A binder for this site has to deal with two kinds of chemistry at once. Several acidic side chains lie beside exposed tyrosines, a tryptophan, a methionine and stretches of accessible backbone. Charged and polar groups give up water when they are buried and need partners in return, while nonpolar groups need a close fit. The target is a DUF1801 domain-containing protein from Macrococcus, possibly just one domain of it, and the binder is an antibody Fv with a heavy and a light chain. All the structures and binding effects described here come from computational prediction, and none from an experiment.

Target sequence: MNQETVYMDEFVSKLCDDKRTQFQQLYQLFKETSGYEGVLWGPSMVGFGEYHYEIDEKFEGDAPLVAFAIKKNKISLYLAPDNDERDVLLKSLGKHTVGKTCVYINQIEDIDTEVLKALIKSTMQYLKKKYQKT

Starting design: VH: QVQLQQSGAELVKPGASVKLSCTPSGFTFTNPRIQWVKQRPEQGLEWIGRILLGSGYIKYDPKFQGKATITADTSSNTAYLQLSSLTSEDTAVYYCASPHYQWPNSGALVYWGQGTTVTVSS VL: DIEMTQSPSSLGVSVGEKVTMSCKSSQNTKDLLGNNNNLAWYQQKPGQSPKLLIYWVSNRHSGVPDRFTGTGSGTDFTLTISSVKAEDLAVYYCQQLHNRRLTFGAGTKLELK

The predicted pose of the binder on its target:
Amino acid sequence: MNQETVYMDEFVSKLCDDKRTQFQQLYQLFKETSGYEGVLWGPSMVGFGEYHYEIDEKFEGDAPLVAFAIKKNKISLYLAPDNDERDVLLKSLGKHTVGKTCVYINQIEDIDTEVLKALIKSTMQYLKKKYQKT
Amino acid sequence: QVQLQQSGAELVKPGASVKLSCTPSGFTFTNPRIQWVKQRPEQGLEWIGRILLGSGYIKYDPKFQGKATITADTSSNTAYLQLSSLTSEDTAVYYCASPHYQWPNSGALVYWGQGTTVTVSS
Amino acid sequence: DIEMTQSPSSLGVSVGEKVTMSCKSSQNTKDLLGNNNNLAWYQQKPGQSPKLLIYWVSNRHSGVPDRFTGTGSGTDFTLTISSVKAEDLAVYYCQQLHNRRLTFGAGTKLELK
């Protein structure tokens, strides 16, 4: 058993066939675009890269630069909501909705993956600039 | 196999300092998170702090600021815990521990060192 | 600051008995990702390092027997052993991550009657 990937492999093995296909496509897209391997940042959240935030003394932590989660009826995309470029790019993404923190899609086939790659790159650049120590 | 190897037992006098080490082995993933935990005899677990070896970010429990200093040597991939101004209250087993790299922000510690016993005696 | 309260502090049991122990967090807080489920359980036997049993409230770590079950939400969490074996005699700790800090409960000691 490969100790390096055992928990990711177990997570993937529990997905039904249609969700596993969506997972594999998203994982590869995020990995290739971000340049990071994906790791579990929550029970169903796969995150790429890492930054460290300290908004105030009572709200600090670690977070992935970008992430996705495969849910029962939707896919959540974690793309920093306070990035002004995000709203411009979303206009070209395809079918989606926007919640307080996430962008939601039903399936990868509903969106333009080149726009998603641009969103990933924009989000990472924004967060690195905002949270780098200088 | 992933292991956290800790330095040997320490018998020290009050007022002295001691420096404990923790060396991960069997990891192919870089930048492990190393946590330090104190356990006094017949007592519970107390978190001291953590270091992210790759980035160097350190966080302490406020109770241990001034008592504990966490450092690392990236060339040897070794984390250190220094305890200063030792008193009988510092007599304990000190563990290093780490989460699995695939769930780095769960707080769950899957890898534990064998522990280092520090005995402060007059 | 988060406090974790475990109860009972000790519990006498017979082999084969069902055991339930409680862990309560002083705060129900979410991190930036919306997670409020960074709760783990550990088993520690005398002279040994702690051993991870449960992570993310209810996920059994690899190799942990299925008689161990974690449940809970919000501030209230429970570890259940469906049928105690002699090898389960240990101290059990809950632990939460919040704002980069880990907080352990004081432990529940499981002993034979």

Residues are numbered sequentially along each chain, without an antibody numbering scheme. In the starting model, heavy CDR3 lies across target Glu4, Tyr7, Val39 and Trp41, and light CDR1 reaches target Trp41, Met45, Tyr53 and Phe59. Heavy Arg33, Arg50 and Lys59, together with light Arg100, face the acidic patch formed by target Glu50, Glu60 and Asp62. Each mutant is made from the incumbent, the best design so far, and is compared with it.

With aspartate in place of heavy Leu52, in CDR2, the mutant ranks better. The leucine only grazes target Glu50 and His52. The aspartate puts a negative charge near Glu50, which would ordinarily be unfavorable, while light Arg100 gains packing against target His52. The binder's nearby arginines may offset the repulsion, but the contacts do not clearly explain the gain. This mutant becomes the incumbent.

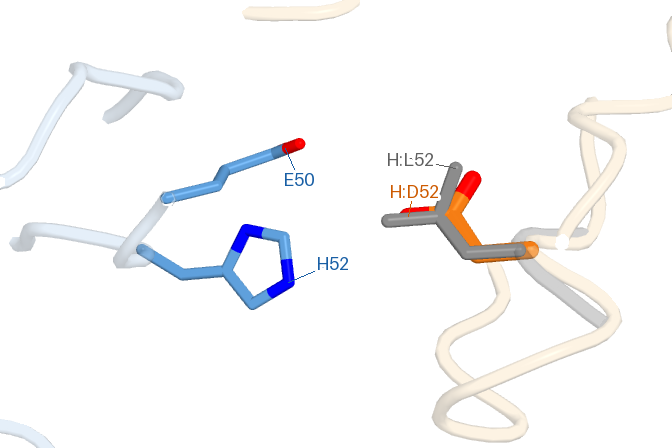
Aspartate in place of heavy Leu52 near target Glu50 and His52, with the old side chain in gray, the new one in orange and target residues in blue. The close-ups each come from a single predicted structure, whose polar contacts are dashed; the description keeps to bonds found in a majority of the models.

Arginine in place of light Leu97, in CDR3, makes computed binding go down. Neither side chain holds a steady contact with the target, so the new positive charge finds no lasting acidic partner there. The leucine may help support its loop, though the contacts themselves offer no explanation. Leu97 stays.

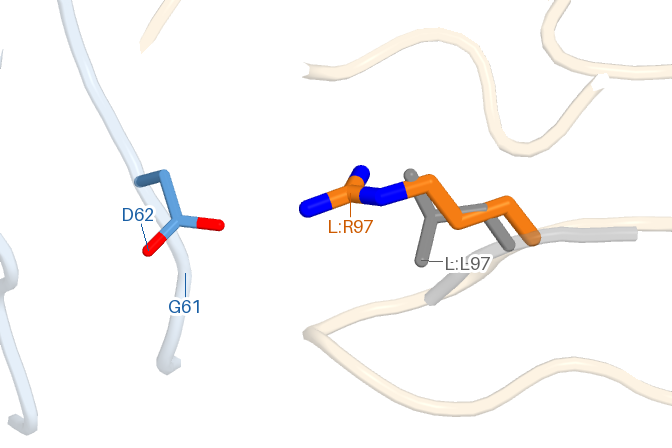
Arginine in place of light Leu97, shown with target Gly61 and Asp62.

Tyrosine in place of heavy Phe29, in CDR1, leaves the ranking about level. The phenylalanine has no steady target contact, and the tyrosine merely brushes target Glu4. Elsewhere, heavy His100 gains packing on Glu4 and light Arg100 loses its packing on target His52. The added hydroxyl appears to find little to do, and the edit is not kept.

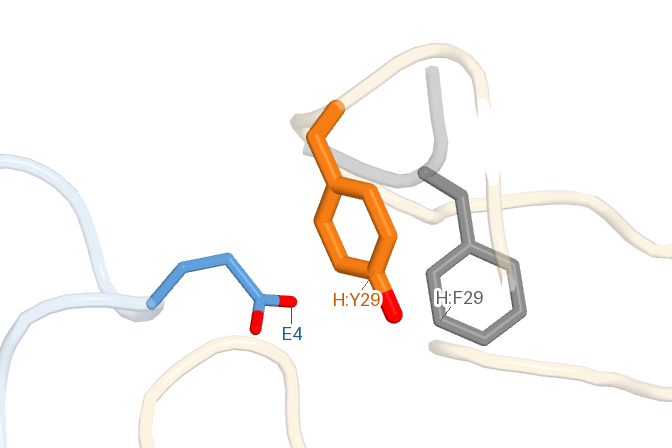
Tyrosine in place of heavy Phe29, shown with target Glu4.

For glutamate in place of heavy Arg33, also in CDR1, predicted affinity is essentially unchanged. The arginine forms salt bridges with target Glu50 and Asp62, whereas the glutamate has no steady target contact. Also lost are the bridge from heavy Arg50 to Asp62, the hydrogen bond from light Asn35 to the target Trp41 backbone, and the packing of light Arg100 on target Gly61. In exchange, heavy Gln102 bonds to the target Glu4 backbone and light Trp56 packs on Trp41. Either these gains compensate, or the salt bridges are worth little once the cost of shedding water is paid. The incumbent keeps Arg33.

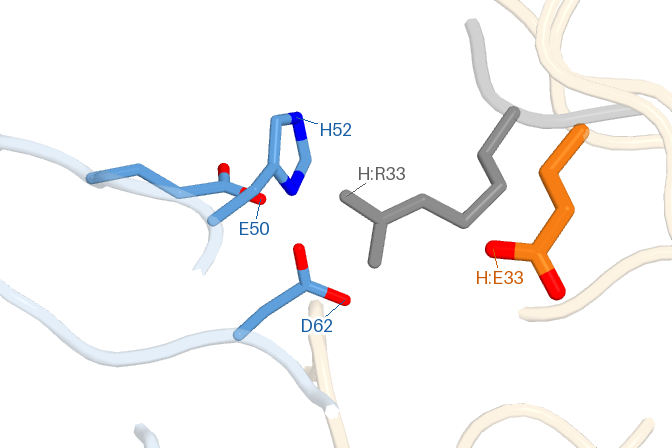
Glutamate in place of heavy Arg33, shown with target Glu50, His52 and Asp62.

The mutant with valine in place of light Leu33, in CDR1, comes out behind in the prediction. In the incumbent, the leucine packs against target Met45 and Pro64. Valine keeps these contacts and adds target Ala63, and light Trp56 gains packing on target Trp41. However, light Leu32 loses the hydrogen bond from its backbone to target Tyr53, and light Asn35 loses its bond to the Trp41 backbone. A plausible reading is that the shorter, beta-branched side chain shifts the loop at its neighbors' expense. Leu33 is retained.

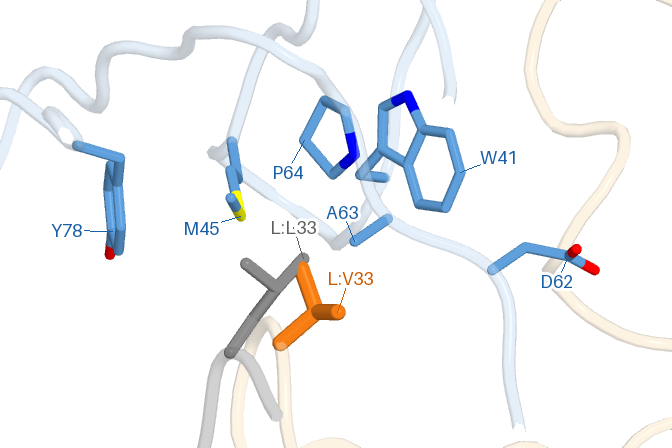
Valine in place of light Leu33, shown with target Trp41, Met45, Asp62, Ala63, Pro64 and Tyr78.

With valine in place of light Arg100, in CDR3, predicted affinity rises. The arginine is heavily engaged: it forms salt bridges with target Glu60 and Asp62, hydrogen bonds to His52 and the Gly61 backbone, and packs on His52, Gly61 and Asp62. Valine simply rests against Glu60 and Gly61. Farther off, heavy His100 packs on target Glu4 and heavy Gln102 bonds to its backbone, while heavy Asp52 now lies near the like charge of target Asp62.

Glycine has no side chain, so a compact group can sit close against the strand at Gly61. Valine may do this without the cost of desolvating and immobilizing a long charged side chain, and the new contacts at Glu4 may also help. A wealth of polar contacts is thus no guarantee that the prediction prefers a residue. This mutant is the new incumbent.

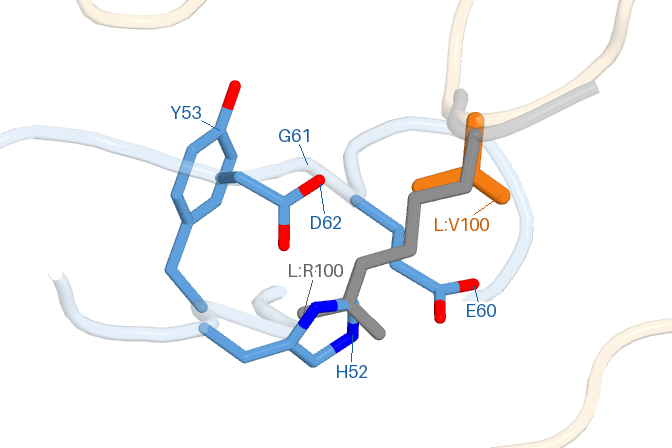
Valine in place of light Arg100, shown with target His52, Tyr53, Glu60, Gly61 and Asp62.

Tyrosine in place of heavy Phe29, now made on this incumbent, has a neutral predicted effect. Neither ring makes steady contact with the target, and light Ser62 loses its packing on target Tyr7. In both backgrounds the position seems indifferent to the hydroxyl, and Phe29 remains.

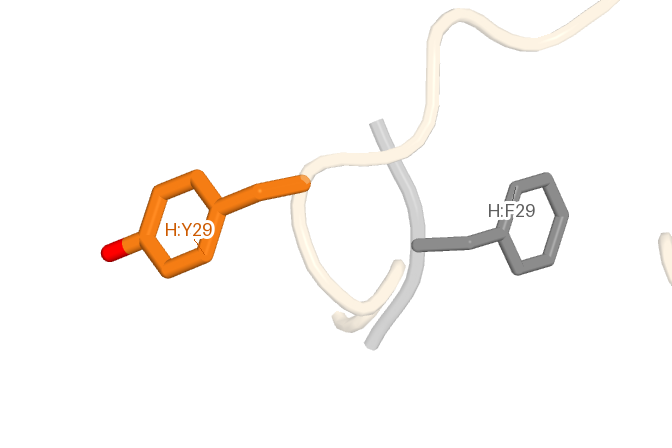
Tyrosine in place of heavy Phe29, with the old binder laid onto the new pose and no target residue near enough to be drawn.

Serine in place of light Asn36, in CDR1, leaves computed binding about where it was. Although neighboring residues touch the target, neither of these small polar side chains does so steadily, which probably explains the tolerance. The edit is not carried forward.

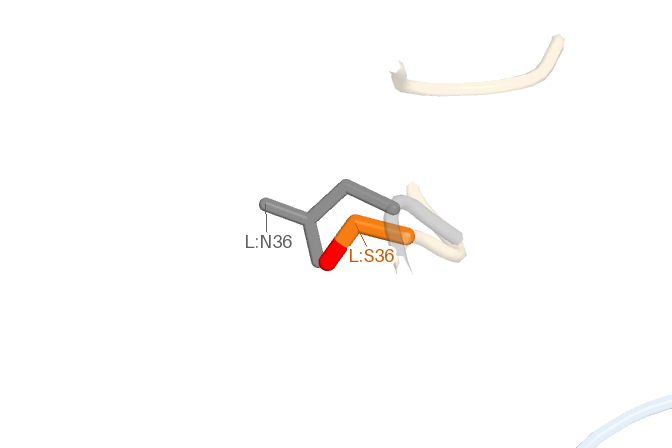
Serine in place of light Asn36, with no target residue close enough to appear.

Leucine in place of heavy Trp103, in CDR3, comes out ahead in the prediction. The tryptophan packs on target Tyr7, while the leucine reaches both Tyr7 and Leu40, linking a helix of the target with one of its strands. Next door, heavy Gln102 gives up its bond to the target Glu4 backbone but gains packing on target Met8 and a hydrogen bond to that residue's backbone. Heavy His100 gains a bond to the target Gln3 backbone, and light Ser62 loses contact with Tyr7. The smaller, more flexible side chain probably fits this nonpolar spot better than a broad, rigid indole, letting the loop settle against the target's N-terminal segment. The mutant takes over as incumbent.

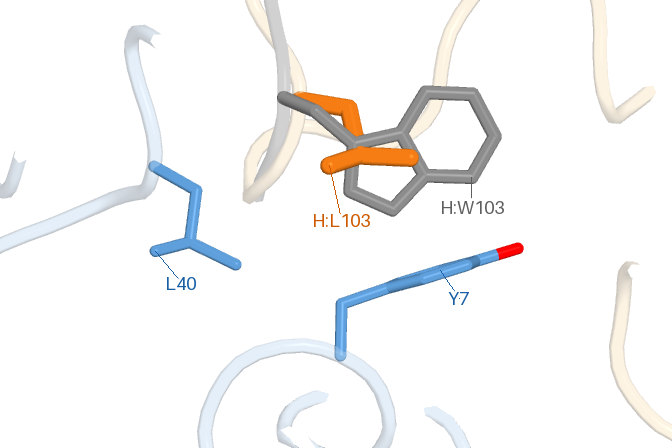
Leucine in place of heavy Trp103, shown with target Tyr7 and Leu40.

With leucine in place of light Asn35, in CDR1, the design ranks about the same. The asparagine hydrogen bonds to the backbone of target Trp41. Leucine's side chain cannot do that, and packs on target Met45 instead. The polar and nonpolar contacts appear to be a roughly even trade, and Asn35 stays.

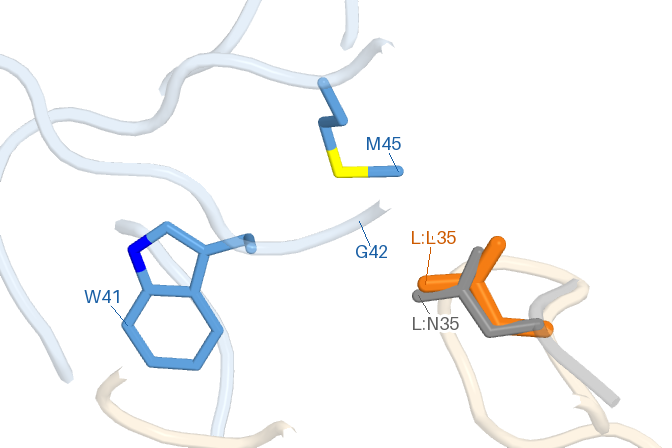
Leucine in place of light Asn35, shown with target Trp41, Gly42 and Met45.

Predicted affinity holds steady with threonine in place of heavy Tyr101, in CDR3. The tyrosine bonds to the backbone of target Glu4 and packs on Glu4 and Val39. Threonine only just reaches Val39, but heavy Gln102 picks up packing on Glu4, which may make up part of the loss. The large ring seems dispensable, yet removing it brings no advantage, so the incumbent stands.

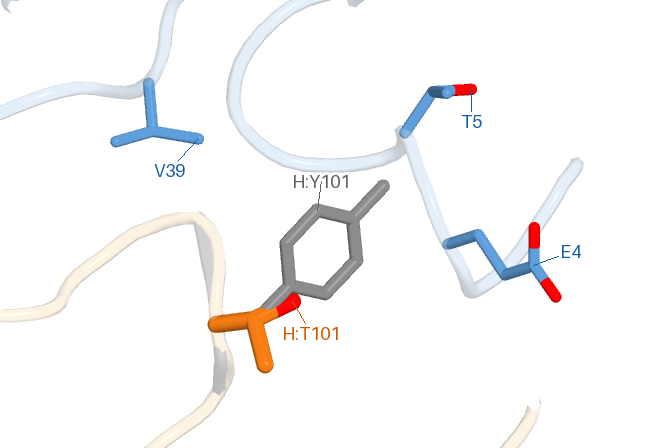
Threonine in place of heavy Tyr101, shown with target Glu4, Thr5 and Val39.

Threonine in place of light Leu32, in CDR1, comes out level in the prediction. The leucine packs on target Tyr53 and Phe59, and its backbone hydrogen bonds to Tyr53. Threonine still packs on Tyr53 and has a hydrogen bond to it, but no longer touches Phe59, and light Asn37 loses its packing on target Pro43. Keeping hold of Tyr53 may be enough here. The edit is not adopted.

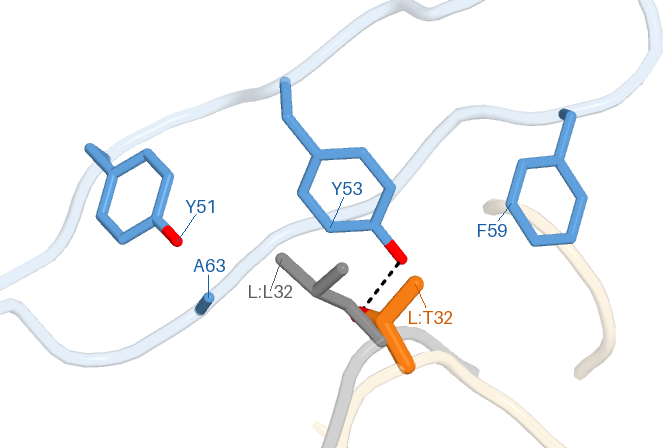
Threonine in place of light Leu32, shown with target Tyr51, Tyr53, Phe59 and Ala63.

Phenylalanine in place of light Leu32 makes no clear difference to computed binding. The ring packs on target Tyr53 and reaches Ile55, giving up leucine's Phe59 contact and backbone hydrogen bond. Small polar, aliphatic and aromatic side chains all touch Tyr53 and all rank alike, which suggests a roomy, forgiving position. Leu32 remains.

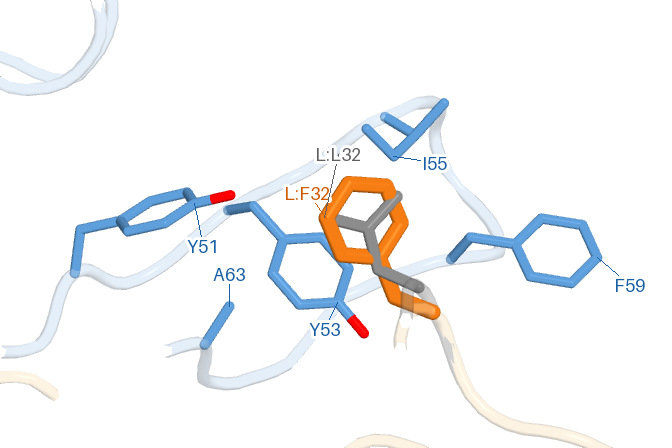
Phenylalanine in place of light Leu32, shown with target Tyr51, Tyr53, Ile55, Phe59 and Ala63.

For leucine in place of heavy Tyr57, in CDR2, the predicted effect is negligible. Both pack on target His52, but only tyrosine hydrogen bonds to target Glu60. In the mutant, heavy Lys59 gains a salt bridge with target Glu54, and heavy Asp52 comes near the like charge of target Glu50. The tyrosine's hydrogen bond appears to be either minor or replaceable, and the incumbent is unchanged.

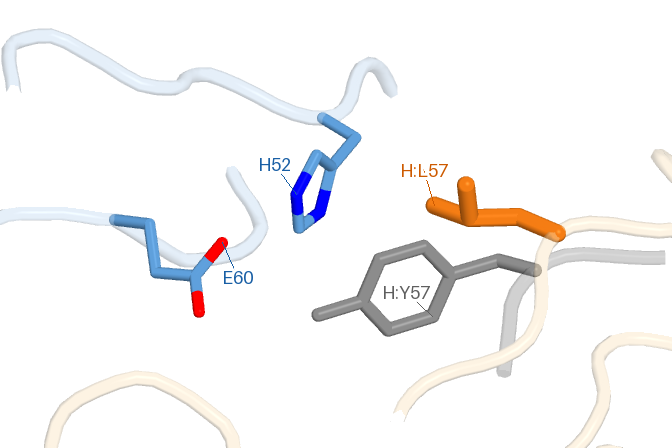
Leucine in place of heavy Tyr57, shown with target His52 and Glu60.

The best design overall carries aspartate in place of heavy Leu52, valine in place of light Arg100 and leucine in place of heavy Trp103. It ranks far better than the starting design, and its interface is predicted with confidence.

Final design: VH: QVQLQQSGAELVKPGASVKLSCTPSGFTFTNPRIQWVKQRPEQGLEWIGRIDLGSGYIKYDPKFQGKATITADTSSNTAYLQLSSLTSEDTAVYYCASPHYQLPNSGALVYWGQGTTVTVSS VL: DIEMTQSPSSLGVSVGEKVTMSCKSSQNTKDLLGNNNNLAWYQQKPGQSPKLLIYWVSNRHSGVPDRFTGTGSGTDFTLTISSVKAEDLAVYYCQQLHNVRLTFGAGTKLELK

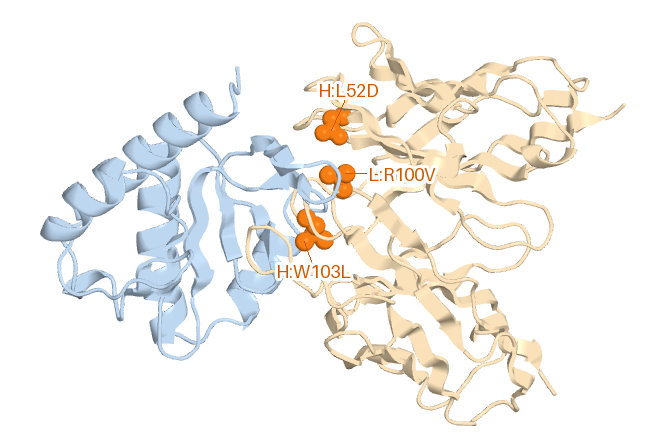
The whole final complex, with the target in pale blue, the binder in pale orange and the side chains that differ from the start as orange spheres.

The predictions favor a binder whose heavy CDR3 fits closely against target Tyr7, Leu40 and Trp41. At heavy 103 they prefer a medium-sized aliphatic side chain to tryptophan. Beside it, heavy Gln102 bonds to the target backbone at Tyr7, Met8 and Leu40, while heavy Pro104 and light Trp56 cover Trp41 and light His61 engages Tyr7. These residues are never edited, so their importance is inferred from contacts alone. Against target Trp41, Met45 and Pro64, light 33 does better with the reach of leucine than with valine.

At the acidic patch, the predictions favor compact, nonpolar valine at light 100, against target Glu60 and Gly61, and aspartate over leucine at heavy 52, for reasons that remain unclear. Heavy 29, 33, 57 and 101 and light 32, 35 and 36 tolerate the alternatives tried without gaining from them. The choices to avoid are valine at light 33, arginine at light 97, and a return to the bulky originals at light 100 or heavy 103. Although the site is acidic, the predictions reward close fit more consistently than positive charge.